# Reading an antibody interface on a HypC family chaperone, swap by swap

The target was a hydrogenase formation chaperone of the HypC/HybG/HupF family, from Spartinivicinus. The site lay across several strands and their neighbouring loops, where hydrophobic and polar side chains mingled.

Target sequence: MCLGIPAKIIAITDLANSLALAETAGVQRQVSVAMLTLKGKTIESLVGEWVLLHVGFAMALINQEEADRALDLLAQMDPDSQ

Starting antibody Fv: VH: QVQLVQSGAEVKKPGSSVKVSCKASGGTLSTSFVSWVRQAPGQGLEWMGWILPILDTANYAQKFQGRVIITADESSNTAYMELNSLKSEDTAVYYCAKEVPIPEDPFGEPYGPPLGIWGQGTMVTVSS VL: DIVLTQTPLSLPVSLGDQASISCRSSQSLDNELELENFHWYLQKPGQSPKLLIYKVSERYSGVPDRFSGSGSGTDFTLKISRVEAEDLGVYFCSQLSLLPLLTFGAGTKLELK

Modelled complex:
Amino acid sequence: MCLGIPAKIIAITDLANSLALAETAGVQRQVSVAMLTLKGKTIESLVGEWVLLHVGFAMALINQEEADRALDLLAQMDPDSQ
Amino acid sequence: QVQLVQSGAEVKKPGSSVKVSCKASGGTLSTSFVSWVRQAPGQGLEWMGWILPILDTANYAQKFQGRVIITADESSNTAYMELNSLKSEDTAVYYCAKEVPIPEDPFGEPYGPPLGIWGQGTMVTVSS
Amino acid sequence: DIVLTQTPLSLPVSLGDQASISCRSSQSLDNELELENFHWYLQKPGQSPKLLIYKVSERYSGVPDRFSGSGSGTDFTLKISRVEAEDLGVYFCSQLSLLPLLTFGAGTKLELK
């Protein structure tokens, strides 16, 4: 099942602390990309990419198809029992 | 309700290694951060590292980098912590702990790993 | 690394007293992600730690309303309005850095006078 929230990296907001602005379904929030840079990604290369967020941390890069599937699964789960 | 059950107490000699298991029941570990935290006798809590099992992604406290290996086996719903090159100061109770969700945004995304579910602890004694 | 300094290390009380426990961070916790990851735990003798307060001020399930948390920046406080016997034990603050690295304060032992 879906691990976390897909988000698109819009901008790098704090280079020294590896913080980025990410967007999910029109909602923007600050997230950490430190784990991706530890894996050797350049921080600048992340702008425009989709990531999978867990607890405010980007855990993995995902492609558009993966992001679309994750968003669709979240929309199916979003409504409570009514 | 998720429960975490750890392997039994161990007595080890200096220079050896220990591997502690943490098995979950009543829920999956795969999609949650699982932390390992130790407590020496009479001392405070010391975070060792965590793993997100589904991504096989672990992160370690600097103090333990190079000595600790945290892994998980999704098929057995079990996390493991291996500590190598044991010293007497590694004598402690070792806990596994799982985050619980605390949704705060429109999508219910959990923020932060409040360690809401803890194993019973595993006493590891390192003595000559 | 961020260091959390708890004061006092030991807090002797009588039942019914108000208690206040301080946790000071070596770096200011200004980011929303950092504040959302500041928690308090209680460990009773012979037990595993238990989550008490999450996100600085939110009581976890089953925690009585005599517990309250507050703070910002470098200074965080846990208060107990009327100490009961079940409240005795060691209290730990915790934070998650942006790296991320989790750390705990050294603990404050709440004990009878």

Every structure and outcome here came from a computer model, and nothing was measured at the bench. Numbering runs sequentially along each chain. Antibody residues carry VH or VL, and all others belong to the target. Each mutant was built on, and compared with, the best design up to that point, which we'll call the template.

## 1. VH p.Glu99Tyr / VL p.Asn31His

Let's begin with two polar contacts. VH Glu99 lay against His54 and hydrogen-bonded to it, while VL Asn31 hydrogen-bonded to Gln30.

The mutant was predicted to bind worse, so the template stayed. The model could not place it reliably. Rings may have suited these hydrogen bonds poorly, but we can't tell which swap mattered.

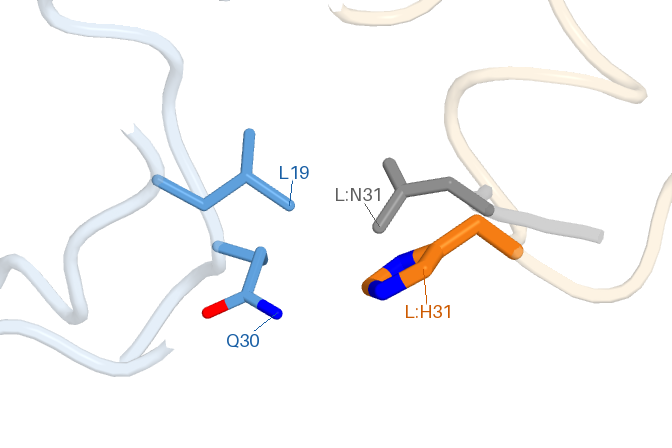
VL p.Asn31His near Leu19 and Gln30, with the old side chain gray, the new one orange and target residues blue. In every panel, a dashed line is a polar contact in that particular model; only those that persist from model to model count as bonds in the text.

## 2. VL p.Glu36Thr

VL Glu36, in CDR-L1, had no lasting contact with the target.

Shortening it and removing its charge was predicted to impair binding, and the swap was dropped. No dependable pose emerged. The contacts don't explain this, though the glutamate might have supported its loop.

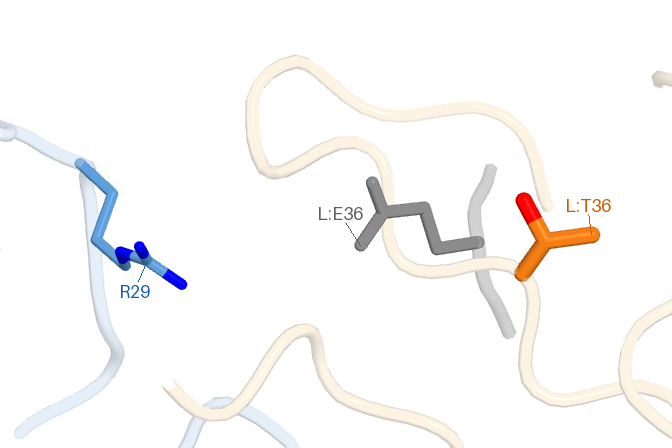
VL p.Glu36Thr, shown with the target's Arg29.

## 3. VH p.Phe33Tyr / p.Leu52Tyr / p.Glu99Trp / p.Tyr111Glu

Three of these positions converged on His54. VH Phe33 also touched Val55 and Met59, VH Leu52 reached Met59, and VH Glu99 supplied its hydrogen bond. Elsewhere, VH Tyr111 leaned on Arg29 and hydrogen-bonded to it.

By the model, this mutant was less likely to bind, and we leave it behind. Its pose was uncertain. Enlarging three side chains around one histidine plausibly crowded it, although no swap was tested alone.

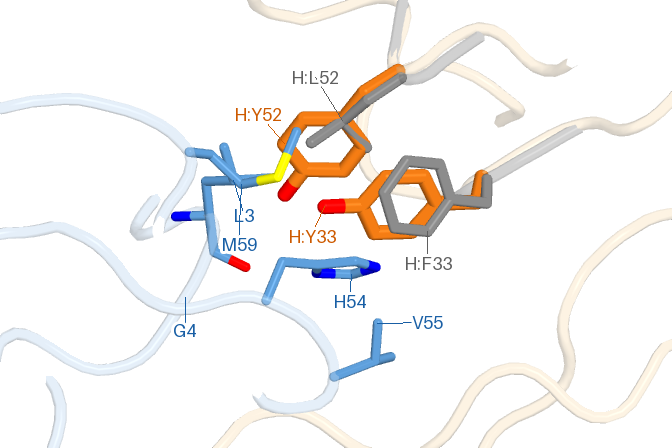
VH p.Phe33Tyr / p.Leu52Tyr laid onto the template's pose, with the target's Leu3, His54, Val55 and Met59.

## 4. VH p.Thr28Ser / p.Pro101Phe / p.Phe107Leu / VL p.Pro100Met

VH Thr28 and VH Pro101 had no steady partners. VH Phe107 rested on Thr24, and VL Pro100 on Met35 and Phe57.

Together the swaps were predicted to improve binding, and this became the template. VH Phe101 now covered His54 and Val55, while VL Met100 kept the proline's partners and added Met59. VH Ser28 and VH Leu107 made no steady contact. Nearby, VH Trp50 gained Met35, whereas VH Phe33 lost Val55, VH Leu52 lost His54 and VH Thr57 lost Met59. Better coverage of the hydrophobic patch was the likely reason, with the credit belonging to the set.

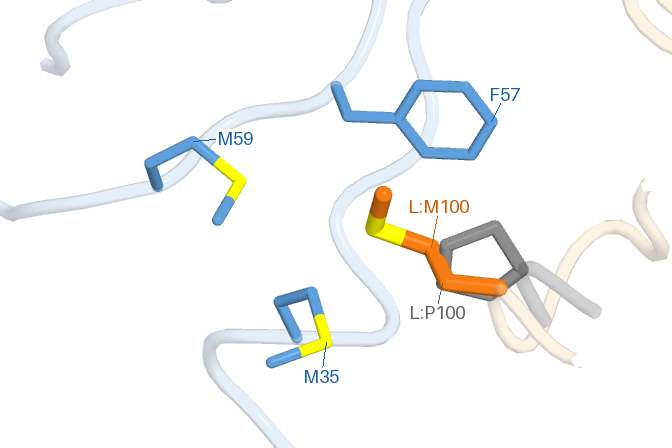
VL p.Pro100Met with the target's Met35, Phe57 and Met59.

## 5. VH p.Phe33Ser / p.Leu52Val / p.Tyr111Trp / VL p.Leu98Tyr

By now VH Phe33 touched His54 and Met59, VH Leu52 only grazed Met59, and VH Tyr111 had no stable contact. VL Leu98 sat against Asn17 and Leu19, its backbone hydrogen-bonded to Ser32.

The model predicted worse binding, and the template was unchanged. With no trustworthy pose, we can only suppose that serine and valine left too little hydrophobic surface, or that the new rings fitted badly.

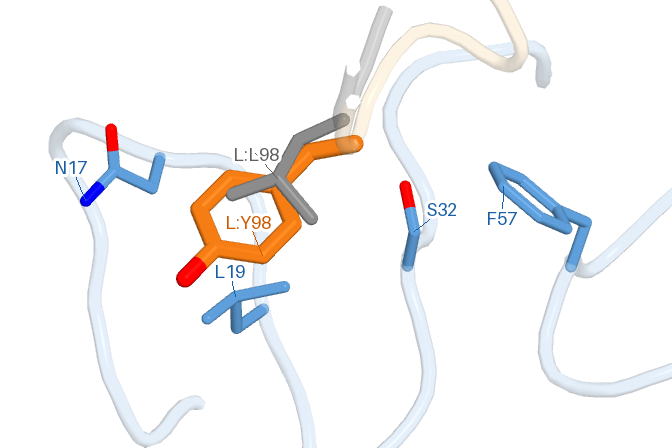
VL p.Leu98Tyr with the target's Asn17, Leu19, Ser32 and Phe57.

## 6. VL p.Asn31Gln / p.Asn37Gly

VL Asn31 still held its hydrogen bond to Gln30, and VL Asn37 brushed Phe57.

Predicted binding was about the same, so neither swap was kept. VL Gln31 lay against Leu19 instead of bonding to Gln30, and VL Gly37 had no steady partner. That suggested the hydrogen bond was replaceable.

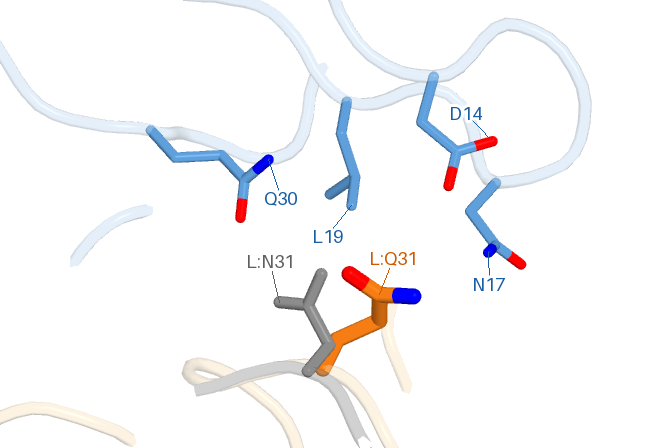
VL p.Asn31Gln with the target's Asp14, Asn17, Leu19 and Gln30.

## 7. VL p.Met100Tyr

Here a single swap fell on VL Met100, which nestled among Met35, Phe57 and Met59.

Tyrosine made the antibody less likely to bind, by the model, and methionine stayed. The complex could not be modelled with confidence. A flexible chain can bend between neighbours, and a rigid ring with a polar tip probably fitted this space less well.

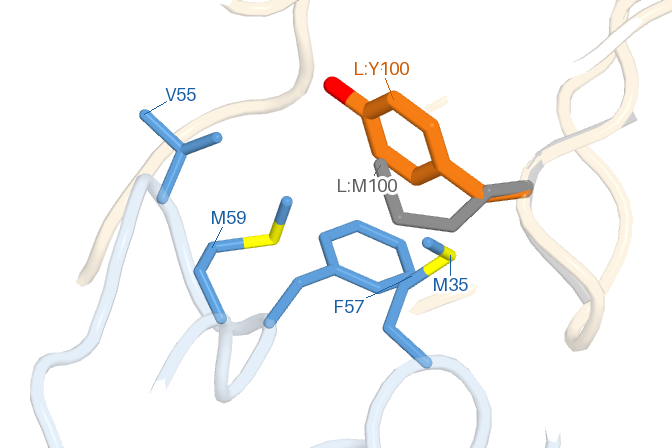
VL p.Met100Tyr laid onto the template's pose, with the target's Met35, Val55, Phe57 and Met59.

## 8. VH p.Phe33Leu

We return to VH Phe33, in contact with His54 and Met59.

This mutant was predicted to bind better and took over as the template. VH Leu33 touched only His54, VH Leu52 regained that histidine, and VL Asn31 lost its hydrogen bond to Gln30. Notice that the swap stood alone, so it earned the credit. A smaller but still hydrophobic side chain may have let its neighbours settle around His54.

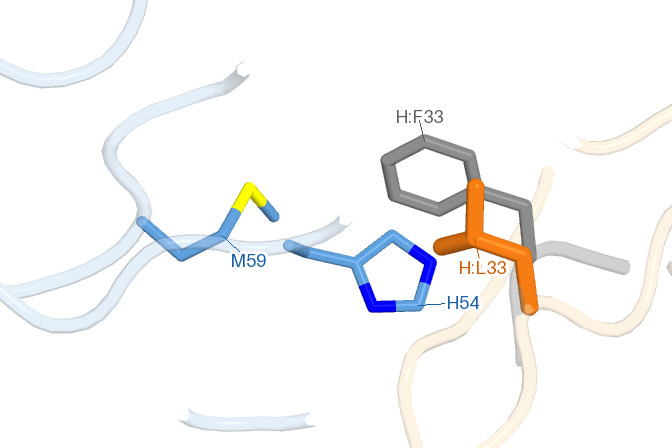
VH p.Phe33Leu with the target's His54 and Met59.

## 9. VH p.Pro106Glu / VL p.Met100Leu

VH Pro106 had no regular partner, while VL Met100 still met Met35, Phe57 and Met59.

The pair was predicted to impair binding and was set aside. VL Leu100 touched the same residues and VH Glu106 none steadily, so the contacts offered no explanation. Leucine's branching, or a loosened CDR-H3, could have been responsible.

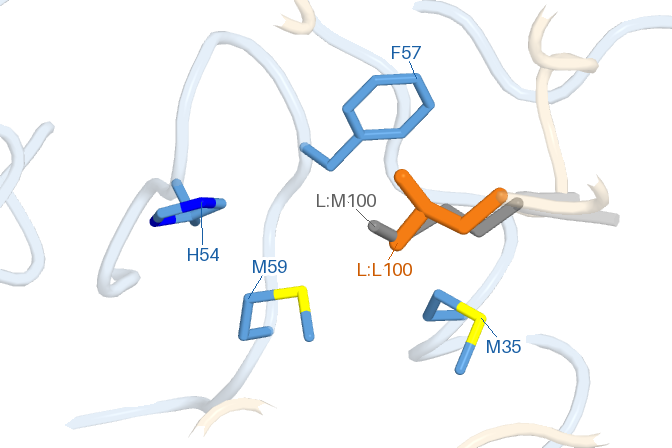
VL p.Met100Leu with the target's Met35, His54, Phe57 and Met59.

## 10. VH p.Leu55Val / VL p.Leu99Ser / p.Met100Ser

All three original residues made hydrophobic contacts: VH Leu55 with Met59, VL Leu99 with Ala34 and Leu38, and VL Met100 with its usual partners.

The mutant was far less likely to bind, by the model, and was discarded. No reliable pose was found. Shrinking all three, two of them to polar serine, presumably stripped away much of the cover over Met35, Phe57 and Met59.

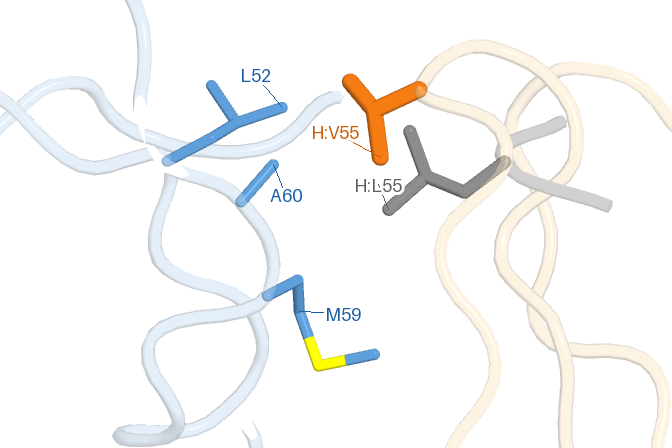
VH p.Leu55Val with the target's Leu52, Met59 and Ala60.

## 11. VH p.Ile102Gln / VL p.Leu98Ile / p.Met100Leu

VH Ile102 made no steady contact. VL Leu98 lay on Asn17 and Leu19 with its backbone bond to Ser32, and VL Met100 sat as before.

Binding was predicted to be far worse, and the template held. Both new VL residues kept their predecessors' contacts and VH Gln102 found none, but VH Phe101 lost His54. Perhaps the neighbouring swap unsettled that ring. This was also the second setback involving VL Leu100, though it was never isolated.

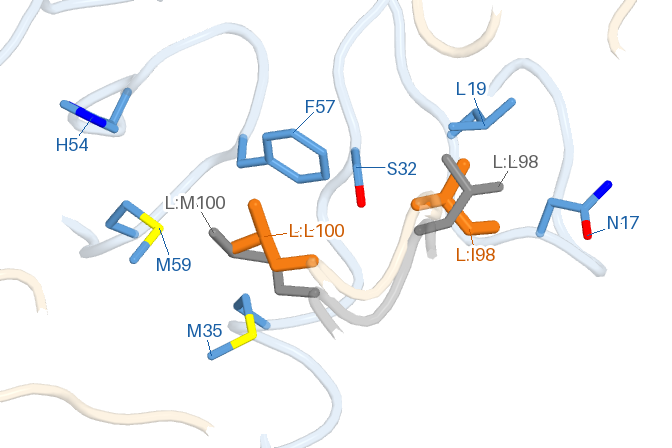
VL p.Leu98Ile / p.Met100Leu with the target's Asn17, Leu19, Ser32, Met35, Phe57 and Met59.

## 12. VH p.Glu104Arg / VL p.Asn31Val

VH Glu104 had no lasting partner, and VL Asn31 by this stage rested against Leu19.

The model made this mutant more likely to bind, and it became the template. VL Val31 also lay on Leu19, plausibly a better match for a hydrophobic neighbour. VH Arg104, however, came close to Arg29, and like charges should repel. The contacts gave no reason to favor that arginine, and the two effects could not be separated.

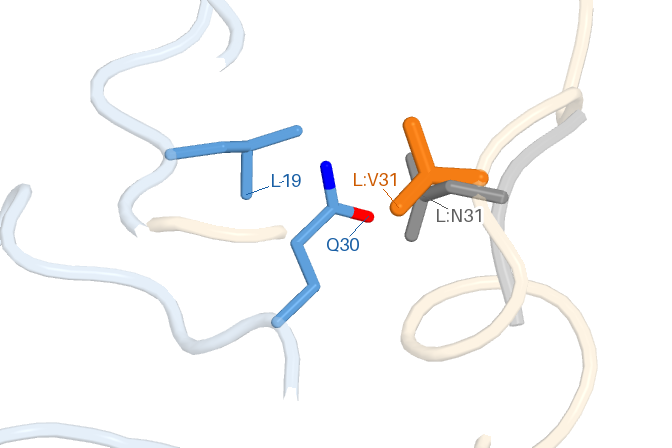
VL p.Asn31Val with the target's Leu19 and Gln30.

## 13. VH p.Ala58Thr / p.Pro114Ala / VL p.Leu99Asn

Of these three, only VL Leu99 steadily touched the target, at Ala34.

The swaps were predicted to improve binding and were carried into a new template. VL Asn99 just skimmed Ala34 and Met35, while VH Thr58 and VH Ala114 had no steady contacts. The unchanged VH Asn59 now reached Met35, so a small rearrangement of the loops may have helped indirectly.

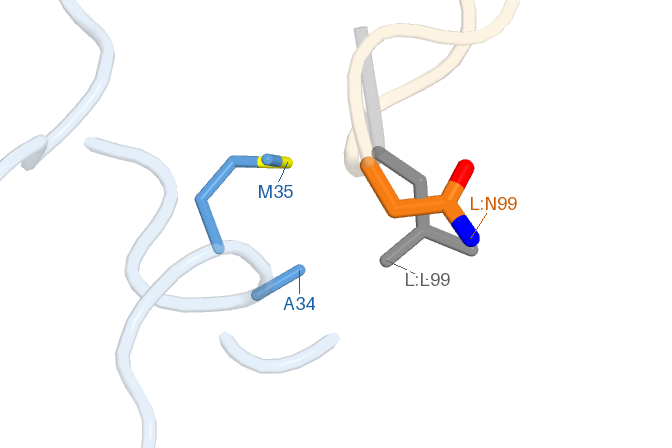
VL p.Leu99Asn with the target's Ala34 and Met35.

## 14. VH p.Pro103Gly

VH Pro103 sat in CDR-H3 without a steady target partner.

The mutant was about as likely to bind, by the model, so proline remained. VH Gly103 had no partner either, but its loop changed contacts. VH Asp105 took over the salt bridge to Arg29 from VH Glu109, VH Leu107 met Gln28, and VH Arg104 no longer lay near Arg29. Apparently either acid could serve that arginine.

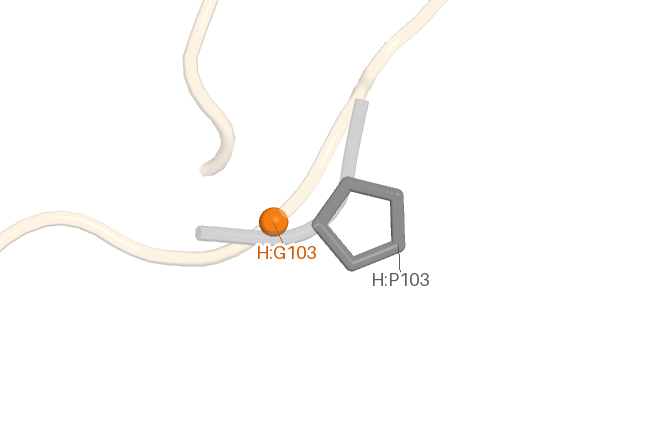
VH p.Pro103Gly, with no target residue near enough to be drawn.

## 15. VH p.Trp50Val / p.Gly112Ala / VL p.Leu98Tyr / p.Met100Tyr

VH Trp50 covered Met35 and Met59, and VH Gly112 grazed Val55. VL Leu98 touched Asn17, Leu19 and Ser32, and VL Met100 spanned Met35, Phe57 and Met59.

This combination was predicted to bind worse and was not kept. VL Tyr98 preserved the backbone bond to Ser32 and added a hydrogen bond to Asn17, while VH Ala112 still grazed Val55. But VH Val50 hardly reached Met35, and both it and VL Tyr100 missed Met59. Elsewhere VH Leu33 gained Met59, VH Leu55 gained Leu3, VH Phe101 lost Cys2, and VH Arg104 left Arg29. Thinner packing around the methionines probably outweighed the gains.

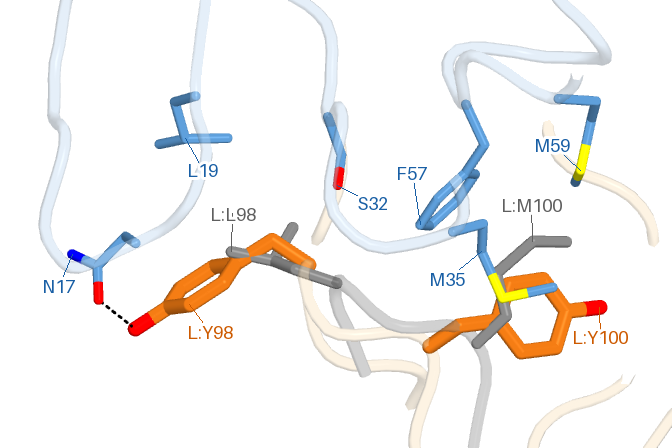
VL p.Leu98Tyr / p.Met100Tyr with the target's Asn17, Leu19, Ser32, Met35, Phe57 and Met59.

## 16. VH p.Leu52Tyr / p.Leu55Asp / p.Asn59Asp / p.Glu99Tyr

VH Leu52 touched Leu3 and Met59, VH Leu55 brushed Met59, VH Asn59 lay on Met35, and VH Glu99 hydrogen-bonded to His54.

These swaps were predicted to impair binding greatly, leaving the template in place. The pose shifted. VH Tyr52 kept only Met59, VH Asp55 formed a salt bridge with Lys39, and VH Asp59 had no steady contact. VH Tyr99 lay against His54 and Val55 without the hydrogen bond, while VH Phe101 lost both of those and Cys2. The tyrosine may have displaced it. New hydrogen bonds from the VH Leu33 backbone to His54 and from VL Asn37 to the Val55 backbone, plus VH Pro110 meeting Ile5, evidently did not compensate.

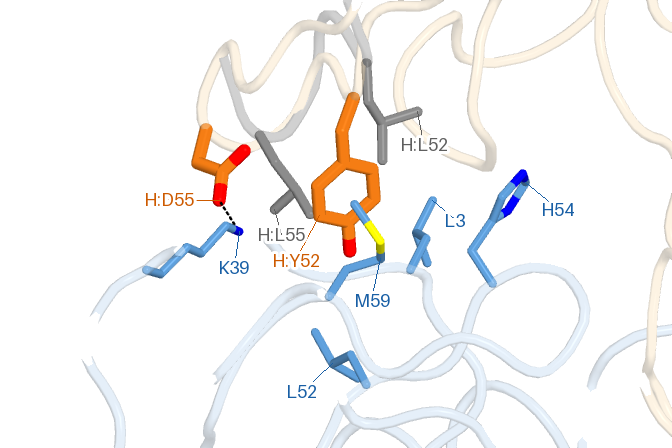
VH p.Leu52Tyr / p.Leu55Asp with the target's Leu3, Lys39, Leu52, His54 and Met59.

## What the predictions favored

The best design was mutant 13, which accumulated the swaps of mutants 4, 8, 12 and 13. It was predicted to bind far better than the start, with a confidently modelled interface.

Its sequence: VH: QVQLVQSGAEVKKPGSSVKVSCKASGGSLSTSLVSWVRQAPGQGLEWMGWILPILDTTNYAQKFQGRVIITADESSNTAYMELNSLKSEDTAVYYCAKEVFIPRDPLGEPYGPALGIWGQGTMVTVSS VL: DIVLTQTPLSLPVSLGDQASISCRSSQSLDVELELENFHWYLQKPGQSPKLLIYKVSERYSGVPDRFSGSGSGTDFTLKISRVEAEDLGVYFCSQLSLNMLLTFGAGTKLELK

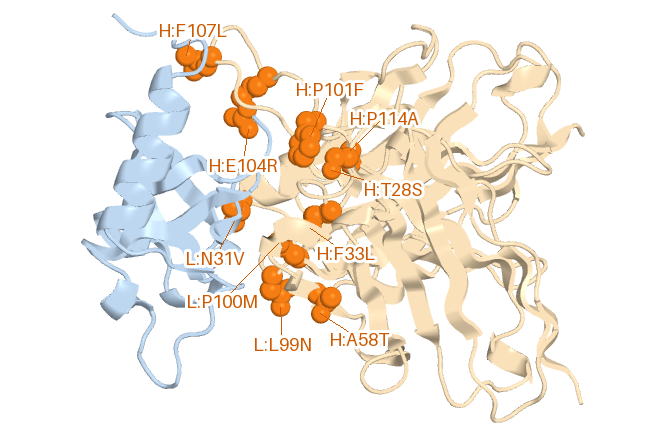
The whole final complex, with the target pale blue, the antibody pale orange and side chains that differ from the start as orange spheres.

So what did this target want? Over Met35, Phe57 and Met59, the predictions favored close hydrophobic cover: flexible methionine at VL 100, with VH Trp50 and VH Leu52 alongside, and VL Leu33 and VL Leu96 on Phe57. Around His54 they favored a compact leucine at VH 33, the ring of VH Phe101, and VH Glu99 for its hydrogen bond. By Leu19, they kept the aliphatic VL Val31 and VL Leu98, the latter bonded through its backbone to Ser32. Arg29 paired with an acid from CDR-H3.

The predictions argued against tyrosine at VL 100 and threonine at VL 36, each tested alone. With less certainty, since these came in combinations, they also disfavored leucine or serine at VL 100, aromatic rings at VH 99 or VH 52, and replacing VL Leu98. Added hydrogen bonds or salt bridges did not rescue predicted binding when the central packing was lost.